The target was the coenzyme Q-binding protein COQ10 START domain-containing protein from Alphaproteobacteria.

Target sequence: MKKSQRSEIVLHSAKKLFDIVIDIERYPEYIPWCKRIIINDRKKNEIFADMYVQYKFIIVHKFGSHVIFNKEKLTIQTNYIQGPLKDLKTKWKFQEINKKRSQIIFDVNFEFKNYFHQKLADTFYPLIENKMINSFKARADSILD

Starting minibinder sequence: NIEAWNKLFEEIVDEIHERIVKEVGGMSKKEQKEPKSHIQVVVFIIMHIGAMFYILLEYLRNN

Predicted complex (target, then binder):
Amino acid sequence: MKKSQRSEIVLHSAKKLFDIVIDIERYPEYIPWCKRIIINDRKKNEIFADMYVQYKFIIVHKFGSHVIFNKEKLTIQTNYIQGPLKDLKTKWKFQEINKKRSQIIFDVNFEFKNYFHQKLADTFYPLIENKMINSFKARADSILD
Amino acid sequence: NIEAWNKLFEEIVDEIHERIVKEVGGMSKKEQKEPKSHIQVVVFIIMHIGAMFYILLEYLRNN
Repeated sequence: MKKSQRSEIVLHSAKKLFDIVIDIERYPEYIPWCKRIIINDRKKNEIFADMYVQYKFIIVHKFGSHVIFNKEKLTIQTNYIQGPLKDLKTKWKFQEINKKRSQIIFDVNFEFKNYFHQKLADTFYPLIENKMINSFKARADSILD
Repeated sequence: NIEAWNKLFEEIVDEIHERIVKEVGGMSKKEQKEPKSHIQVVVFIIMHIGAMFYILLEYLRNN
């Protein structure tokens, strides 16, 4: 099982951030390789959804998730139903610092079914993560021209 | 933006592949023969999960 926790401060209200993340039907508009979201069931504080992802023509994956959220605490938790992984759990928490600044806390735990995929992940996760962070920072810096 | 993510994906896959090839004496014979498709699956899944967090931050900067 691989675990990761990230925290960032953003210049938006915690409620706005929560609303964006819980609006999963819009994910295909901005999440890379996300092709489609299907809502299978929606309850007061729960969503059962499938996310379809594809990189070019090589791999099509379906991620089935049970989403549990709390509008008062501004938390979103996902539990894994079906997909290419053995398990996946995510947690979002949005904490207001002040009216214009909030902290996003993102926790993820994942486990691969395939032993070799897990071995690759265990060995190379730090490399993958560092390159993603550096790429994001480089794009953010380019906007400041 | 999807083009930037595709480029990053290919760079990561290529770097991992090169490290495996370079360290062939330190890897099992089975690992040495792993095709790029296995590397692609691992990188794709990790990047997709991570992208949800980092892309949210980028989306907010653009809006």

All structures and binding effects here were computed, and confirming them would take experiments.

## Candidate 1: H48L

For the H48L variant, we expected stronger binding than for the starting design. In the binder's second helix, His48 had touched target Val53 and hydrogen-bonded to the backbone of Pro32. Leu48 gave up that bond, kept Val53 and added target Trp33 and Phe63, suggesting that this nonpolar patch suited a more hydrophobic side chain. Binder Tyr54 also lost its hydrogen bond to target Arg6. H48L was carried forward.

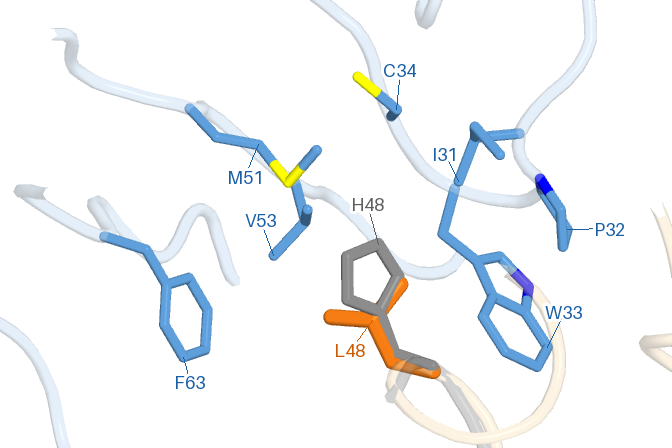
H48L, with the old side chain in gray, the new one in orange, and target residues including Pro32, Trp33, Val53 and Phe63 in blue. In every panel, a dashed line is a polar contact in that particular model; only those that persist from model to model count as bonds in the text.

## Candidate 2: V41E+V42L+I49V

V41E+V42L+I49V was expected to weaken the complex greatly relative to the best design so far. In helix 2, Val41 had touched target His117, Val42 had nestled among target Phe112, His117, Leu120 and Ala121, and Ile49 had met target Val108 and Phe110. The variant could not be placed reliably on the target, and no single mutation could be blamed. All three were dropped.

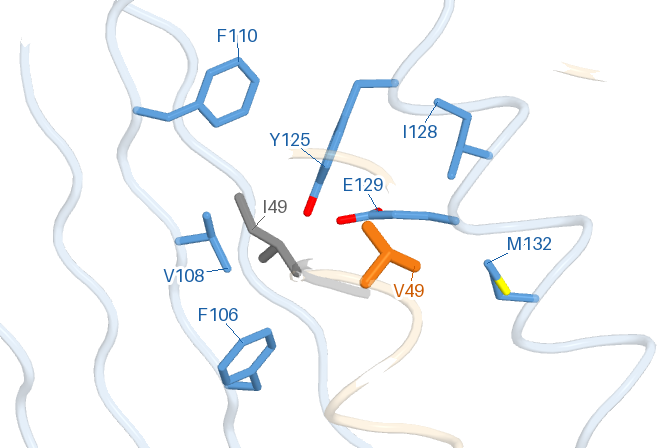
I49V, with target residues including Phe106, Val108 and Phe110.

## Candidate 3: F44Y+I49H+M52I

The predicted binding change for F44Y+I49H+M52I was a large decrease. Binder Phe44 had rested against target Trp33, Val53, Tyr55 and His61, and binder Met52 against target Tyr27. Added polarity at positions 44 and 49 may have suited their largely nonpolar surroundings poorly, but there was no trustworthy bound structure to check this against. The set was discarded.

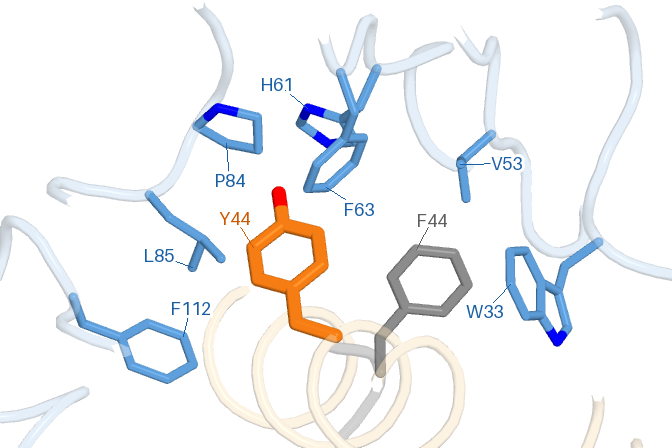
F44Y, with target residues including Trp33, Val53 and His61.

## Candidate 4: I2A

Following I2A, the binder was predicted to hold the target about as tightly as the best design so far. Ile2, at the start of helix 1, had leaned on target Pro32 and Trp33, whereas Ala2 made no lasting contact. That interaction seemed dispensable, or was offset as binder Met52 reached target Ile31 and binder Tyr59 reached target Tyr30. Ile2 stayed.

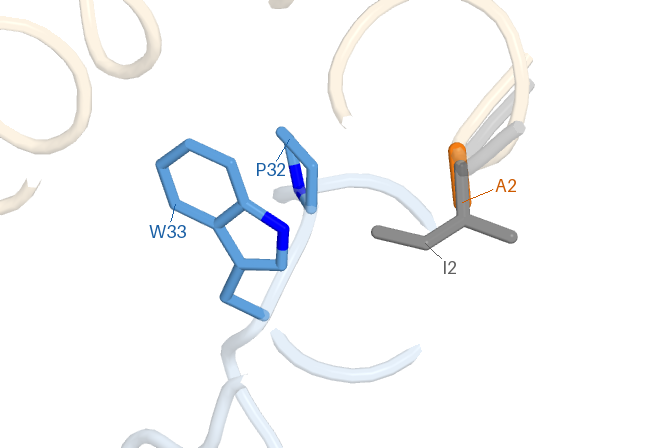
I2A beside target Pro32 and Trp33.

## Candidate 5: N6G+G50L+Y54E

For the N6G+G50L+Y54E variant, we expected weaker binding than for the best design so far. Gly6 lost Asn6's hydrogen bond to target Trp33, while Leu50 added bulk against target Tyr125, Glu129 and Met132. Glu54 traded Tyr54's hydrogen bond to target Glu129 for a salt bridge with Arg6. The binder shifted, and its Trp5 left target Pro32, Trp33 and Met132, which may have outweighed the new contacts. None of the mutations was kept.

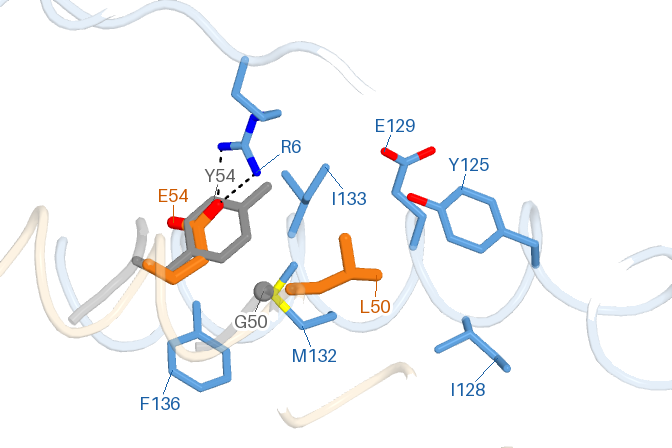
Y54E and G50L, with target residues including Arg6, Tyr125, Glu129 and Met132.

## Candidate 6: F9R

F9R was expected to weaken the complex severely. Phe9 in helix 1 had lain against target Tyr55, but Arg9 only grazed target Tyr30 and Pro32, and binder Ile2 and Trp5 lost contacts too. A charge at this hydrophobic position probably unsettled the helix's fit, and Phe9 was retained.

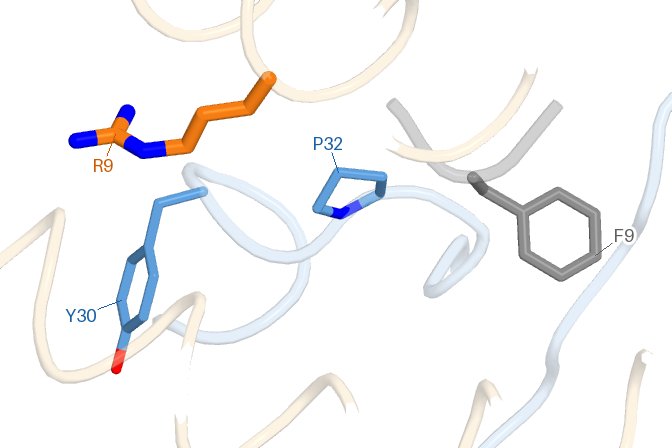
F9R near target Tyr30 and Pro32, with the old binder overlaid on the new pose.

## Candidate 7: I45L

The computed effect of I45L on binding was a steep decrease. Ile45 in helix 2 had fitted against target Phe63, Leu85 and Phe112, and the variant had no dependable binding arrangement. Leucine matches isoleucine in size but branches differently, so shape may have mattered, although no new contacts were available to confirm it. Ile45 stayed.

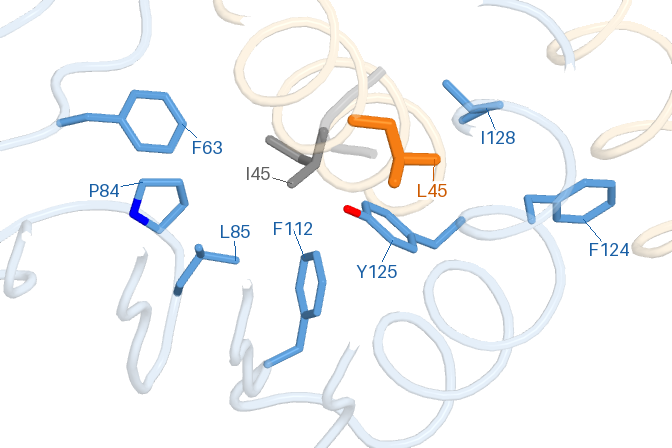
I45L, with target residues including Phe63, Leu85 and Phe112.

## Candidate 8: I20V+V41F+I55G

Following I20V+V41F+I55G, the binder was predicted to bind more tightly. Binder Val20 preserved the contact with target Phe124. Phe41 kept target His117 and extended to His61, Pro84 and Phe112, while Gly55 surrendered most of Ile55's packing against target Tyr30, Ile31 and Pro32. Nearby, binder Met52 gained target Ile31 and Phe106 but lost Tyr27. Either the larger ring or this repacking could have helped, since no mutation was tested alone. All three were carried forward.

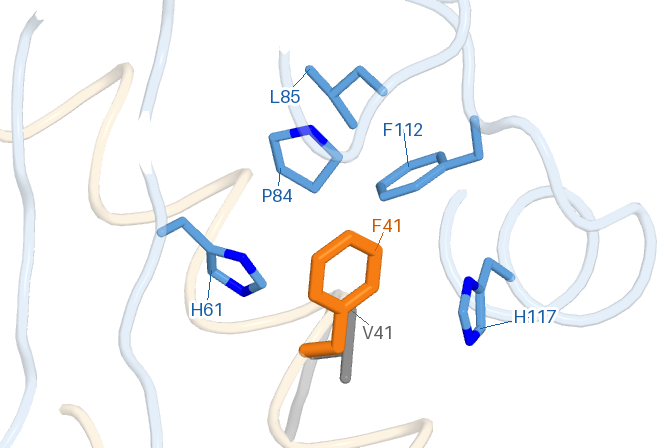
V41F among target His61, Pro84, Leu85, Phe112 and His117.

## Candidate 9: L8V+E15L+R61Q

For the L8V+E15L+R61Q variant, we expected binding on par with the best design so far. Val8 kept target Ser135 but lost Lys131 and Met132. Leu15 still touched target Leu127 but could not form Glu15's salt bridge to Lys131. Gln61 merely brushed target Phe136 and Ala140, where Arg61 had packed. The lost contacts appeared to matter little, and the set was not adopted.

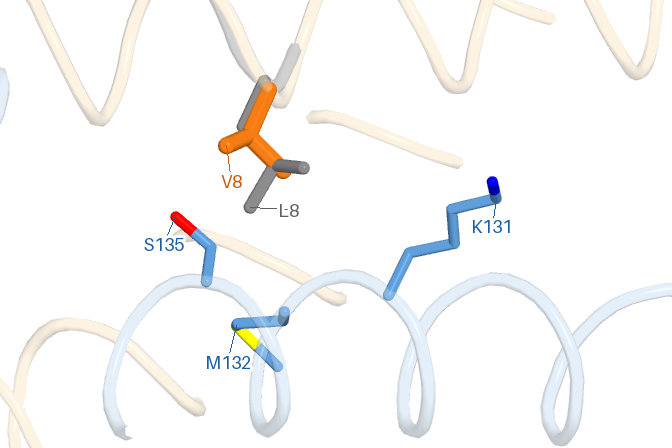
L8V beside target Lys131, Met132 and Ser135.

## Candidate 10: I2F+E15G+F41D

I2F+E15G+F41D was expected to leave the complex about as stable as before. Phe2 lay against target Tyr30, Ile31 and Pro32, Gly15 had no persistent partner, and Asp41 retained only target His117. Losing the ring at position 41 was thus tolerated or compensated, a caution against crediting it alone for the earlier gain. The best design so far stood.

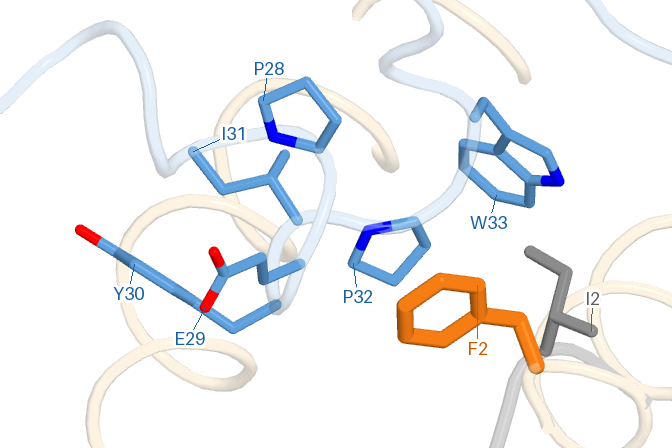
I2F, with target residues including Tyr30, Ile31, Pro32 and Trp33.

## Candidate 11: F9L

The predicted binding change for F9L was essentially none. Leu9 held on to target Trp33 and Tyr55 but lost Ile59, and binder Glu10 exchanged packing against target Tyr55 for a salt bridge with Lys56. Taken with F9R, this suggested that position 9 needed a hydrophobic side chain, though not necessarily a ring. Phe9 was kept.

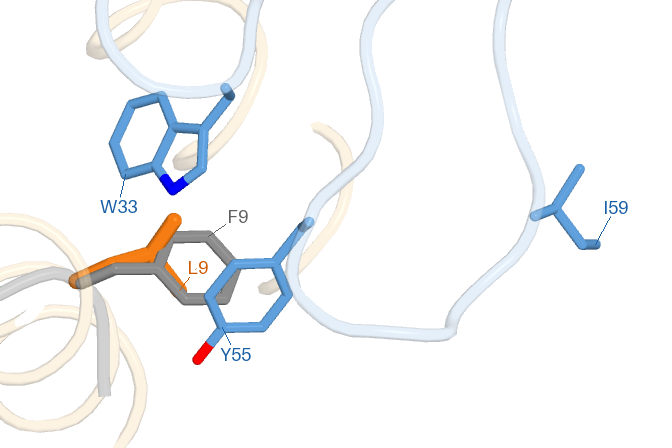
F9L beside target Trp33, Tyr55 and Ile59.

## Candidate 12: L8Y

Following L8Y, the binder was predicted to bind less tightly. Leu8 in helix 1 had contacted target Lys131, Met132 and Ser135. Tyr8 left the first two, reached target Arg139 and hydrogen-bonded to the Ser135 backbone. Valine had shed the same contacts in a neutral candidate, so tyrosine's bulk or polarity seemed the likelier problem. Leu8 stayed.

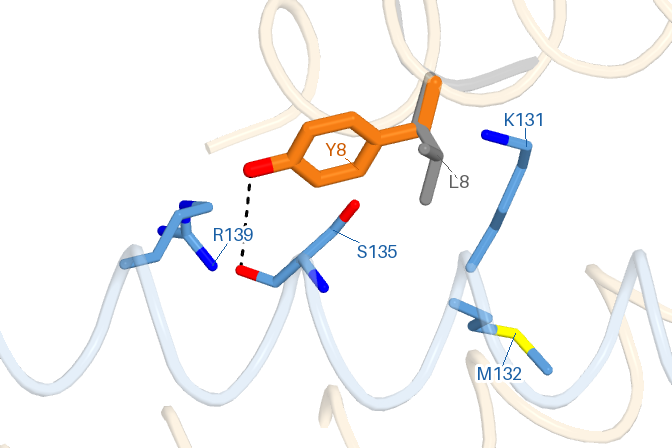
L8Y beside target Lys131, Met132, Ser135 and Arg139.

## Candidate 13: L48Y

For the L48Y variant, we expected binding comparable to that of the best design so far. Leu48 had touched target Val53 and Phe63, whereas Tyr48 spread across target Ile31, Trp33, Cys34, Met51 and Val53. Its ring apparently supplied nonpolar packing as well as leucine did, but the wider reach brought no advantage. Leu48 was retained.

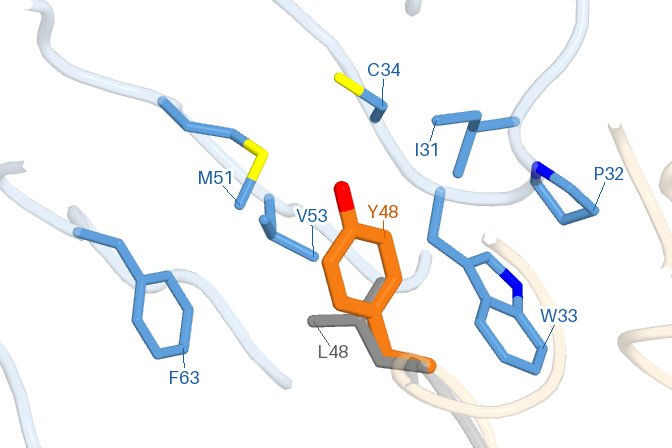
L48Y, with target residues including Trp33, Cys34, Met51, Val53 and Phe63.

## Candidate 14: N6M

N6M was expected to leave the strength of the complex roughly unchanged. Met6 in helix 1 stayed against target Tyr55 but lacked Asn6's hydrogen bond to target Trp33, implying that the bond was not essential. The mutation was not kept.

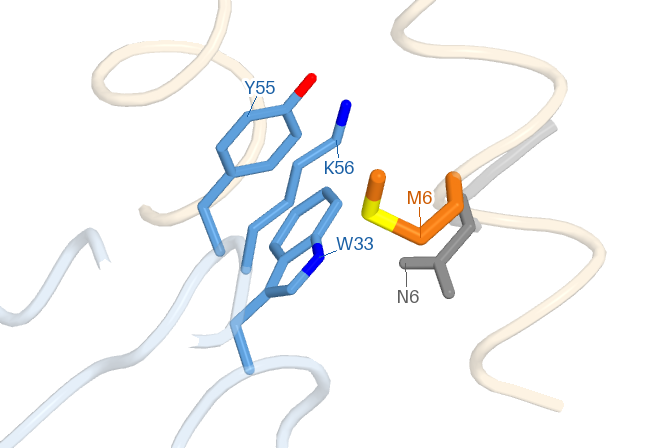
N6M beside target Trp33, Tyr55 and Lys56.

## Candidate 15: R61Y

The computed effect of R61Y on binding was negligible. Near the binder's C terminus, Tyr61 rested on target Phe136 and Ala140 just as Arg61 had, so the positive charge seemed unnecessary. Arg61 remained.

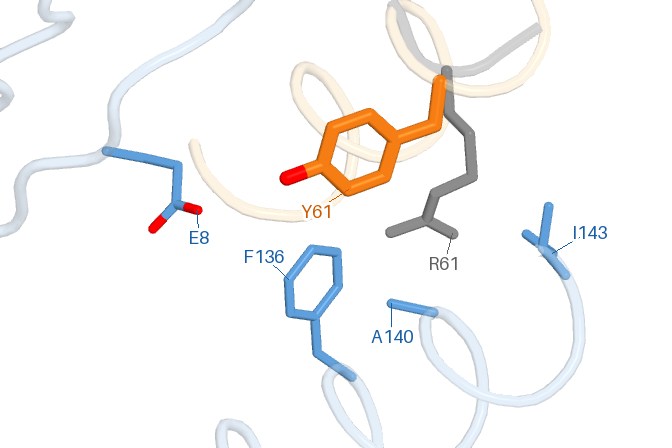
R61Y among target Glu8, Phe136, Ala140 and Ile143.

## Candidate 16: Q40E

Following Q40E, the binder was predicted to bind about as tightly as before. Gln40 in helix 2 had only skimmed target Ile58 and Ile59, and Glu40 skimmed Ile59 alone. The position was probably too peripheral for the new charge to matter, and Gln40 stayed.

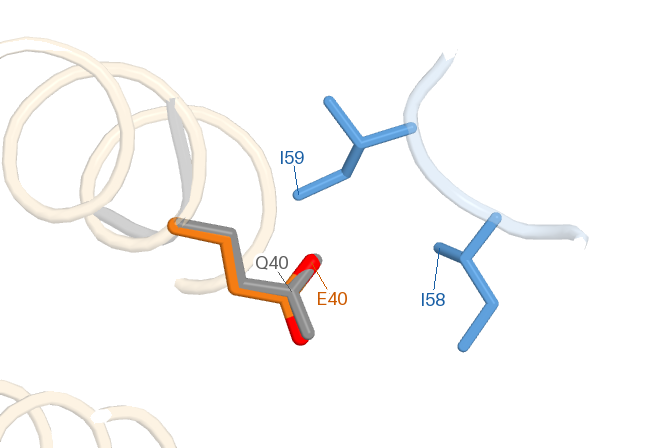
Q40E near target Ile58 and Ile59.

## Candidate 17: P35L

For the P35L variant, we expected stronger binding than for the best design so far. Pro35, early in helix 2, had made no sustained contact, whereas Leu35 reached target Phe116. The new hydrophobic contact plausibly explained the gain, and replacing proline may also have steadied the helix. Binder Leu8 lost touch with target Ser135. P35L was carried forward.

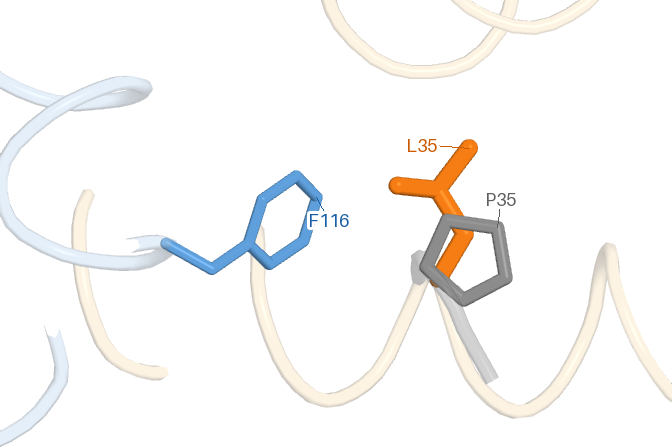
P35L beside target Phe116.

## Candidate 18: F53H

F53H was expected to make little difference to the strength of the complex. Phe53 in helix 2 had covered target strand residues Arg6, Ser7, Glu8, Trp92, Ile104 and Phe106. His53 kept only Arg6 and Phe106, while binder Arg61 gained target Phe136. The contacts did not explain why the loss cost so little. Phe53 was retained.

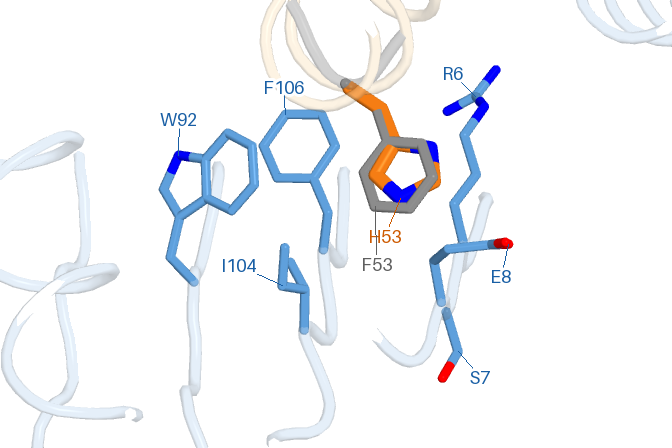
F53H, with target residues including Arg6, Trp92, Ile104 and Phe106.

## Candidate 19: E10L

The predicted binding change for E10L was close to none. Leu10 in helix 1 preserved Glu10's packing against target Tyr55 without the hydrogen bond, suggesting that the bond added little. The mutation was not adopted.

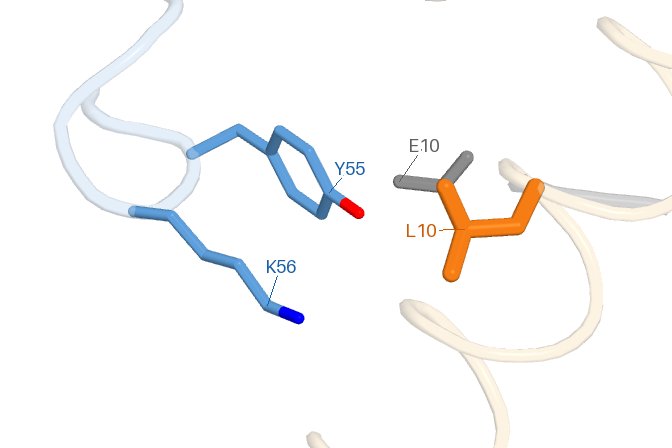
E10L beside target Tyr55 and Lys56.

## Final design and interface preferences

The best design overall was candidate 17, which carried I20V+P35L+V41F+H48L+I55G and was predicted to bind far better than the start.

Final sequence: NIEAWNKLFEEIVDEIHERVVKEVGGMSKKEQKELKSHIQFVVFIIMLIGAMFYGLLEYLRNN

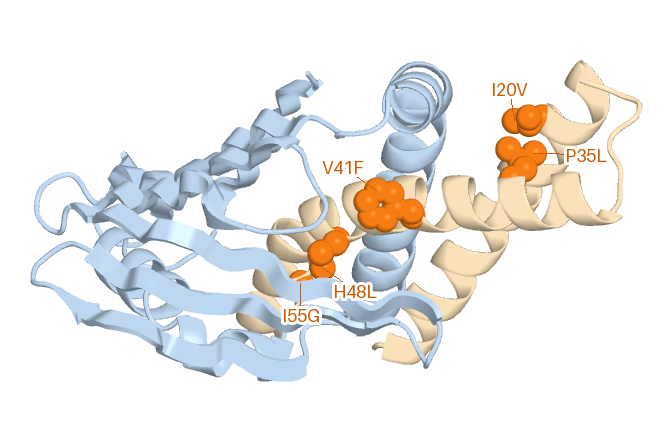
The final complex, with the target in pale blue, the binder in pale orange and side chains that differ from the start as orange spheres.

The predictions favored a hydrophobic face along binder helix 2, with Val42, Phe44, Ile45 and Ile49 at its center. Isoleucine at 45 had the clearest support, since the other three were changed only in combinations. Position 48, beside target Val53, did best with leucine or tyrosine, and position 35 with a leucine reaching target Phe116. Binder Val20, Phe41 and Gly55 were favored as a group.

On helix 1, the predictions favored phenylalanine or leucine at 9, against target Trp33 and Tyr55, and a modest aliphatic side chain at 8. Binder positions 2, 6, 10, 15, 40, 53 and 61 each tolerated substitution, even where a hydrogen bond or salt bridge was lost. The changes to avoid were arginine at 9, tyrosine at 8, leucine at 45, and the combinations that brought polarity or altered shape to the middle of helix 2.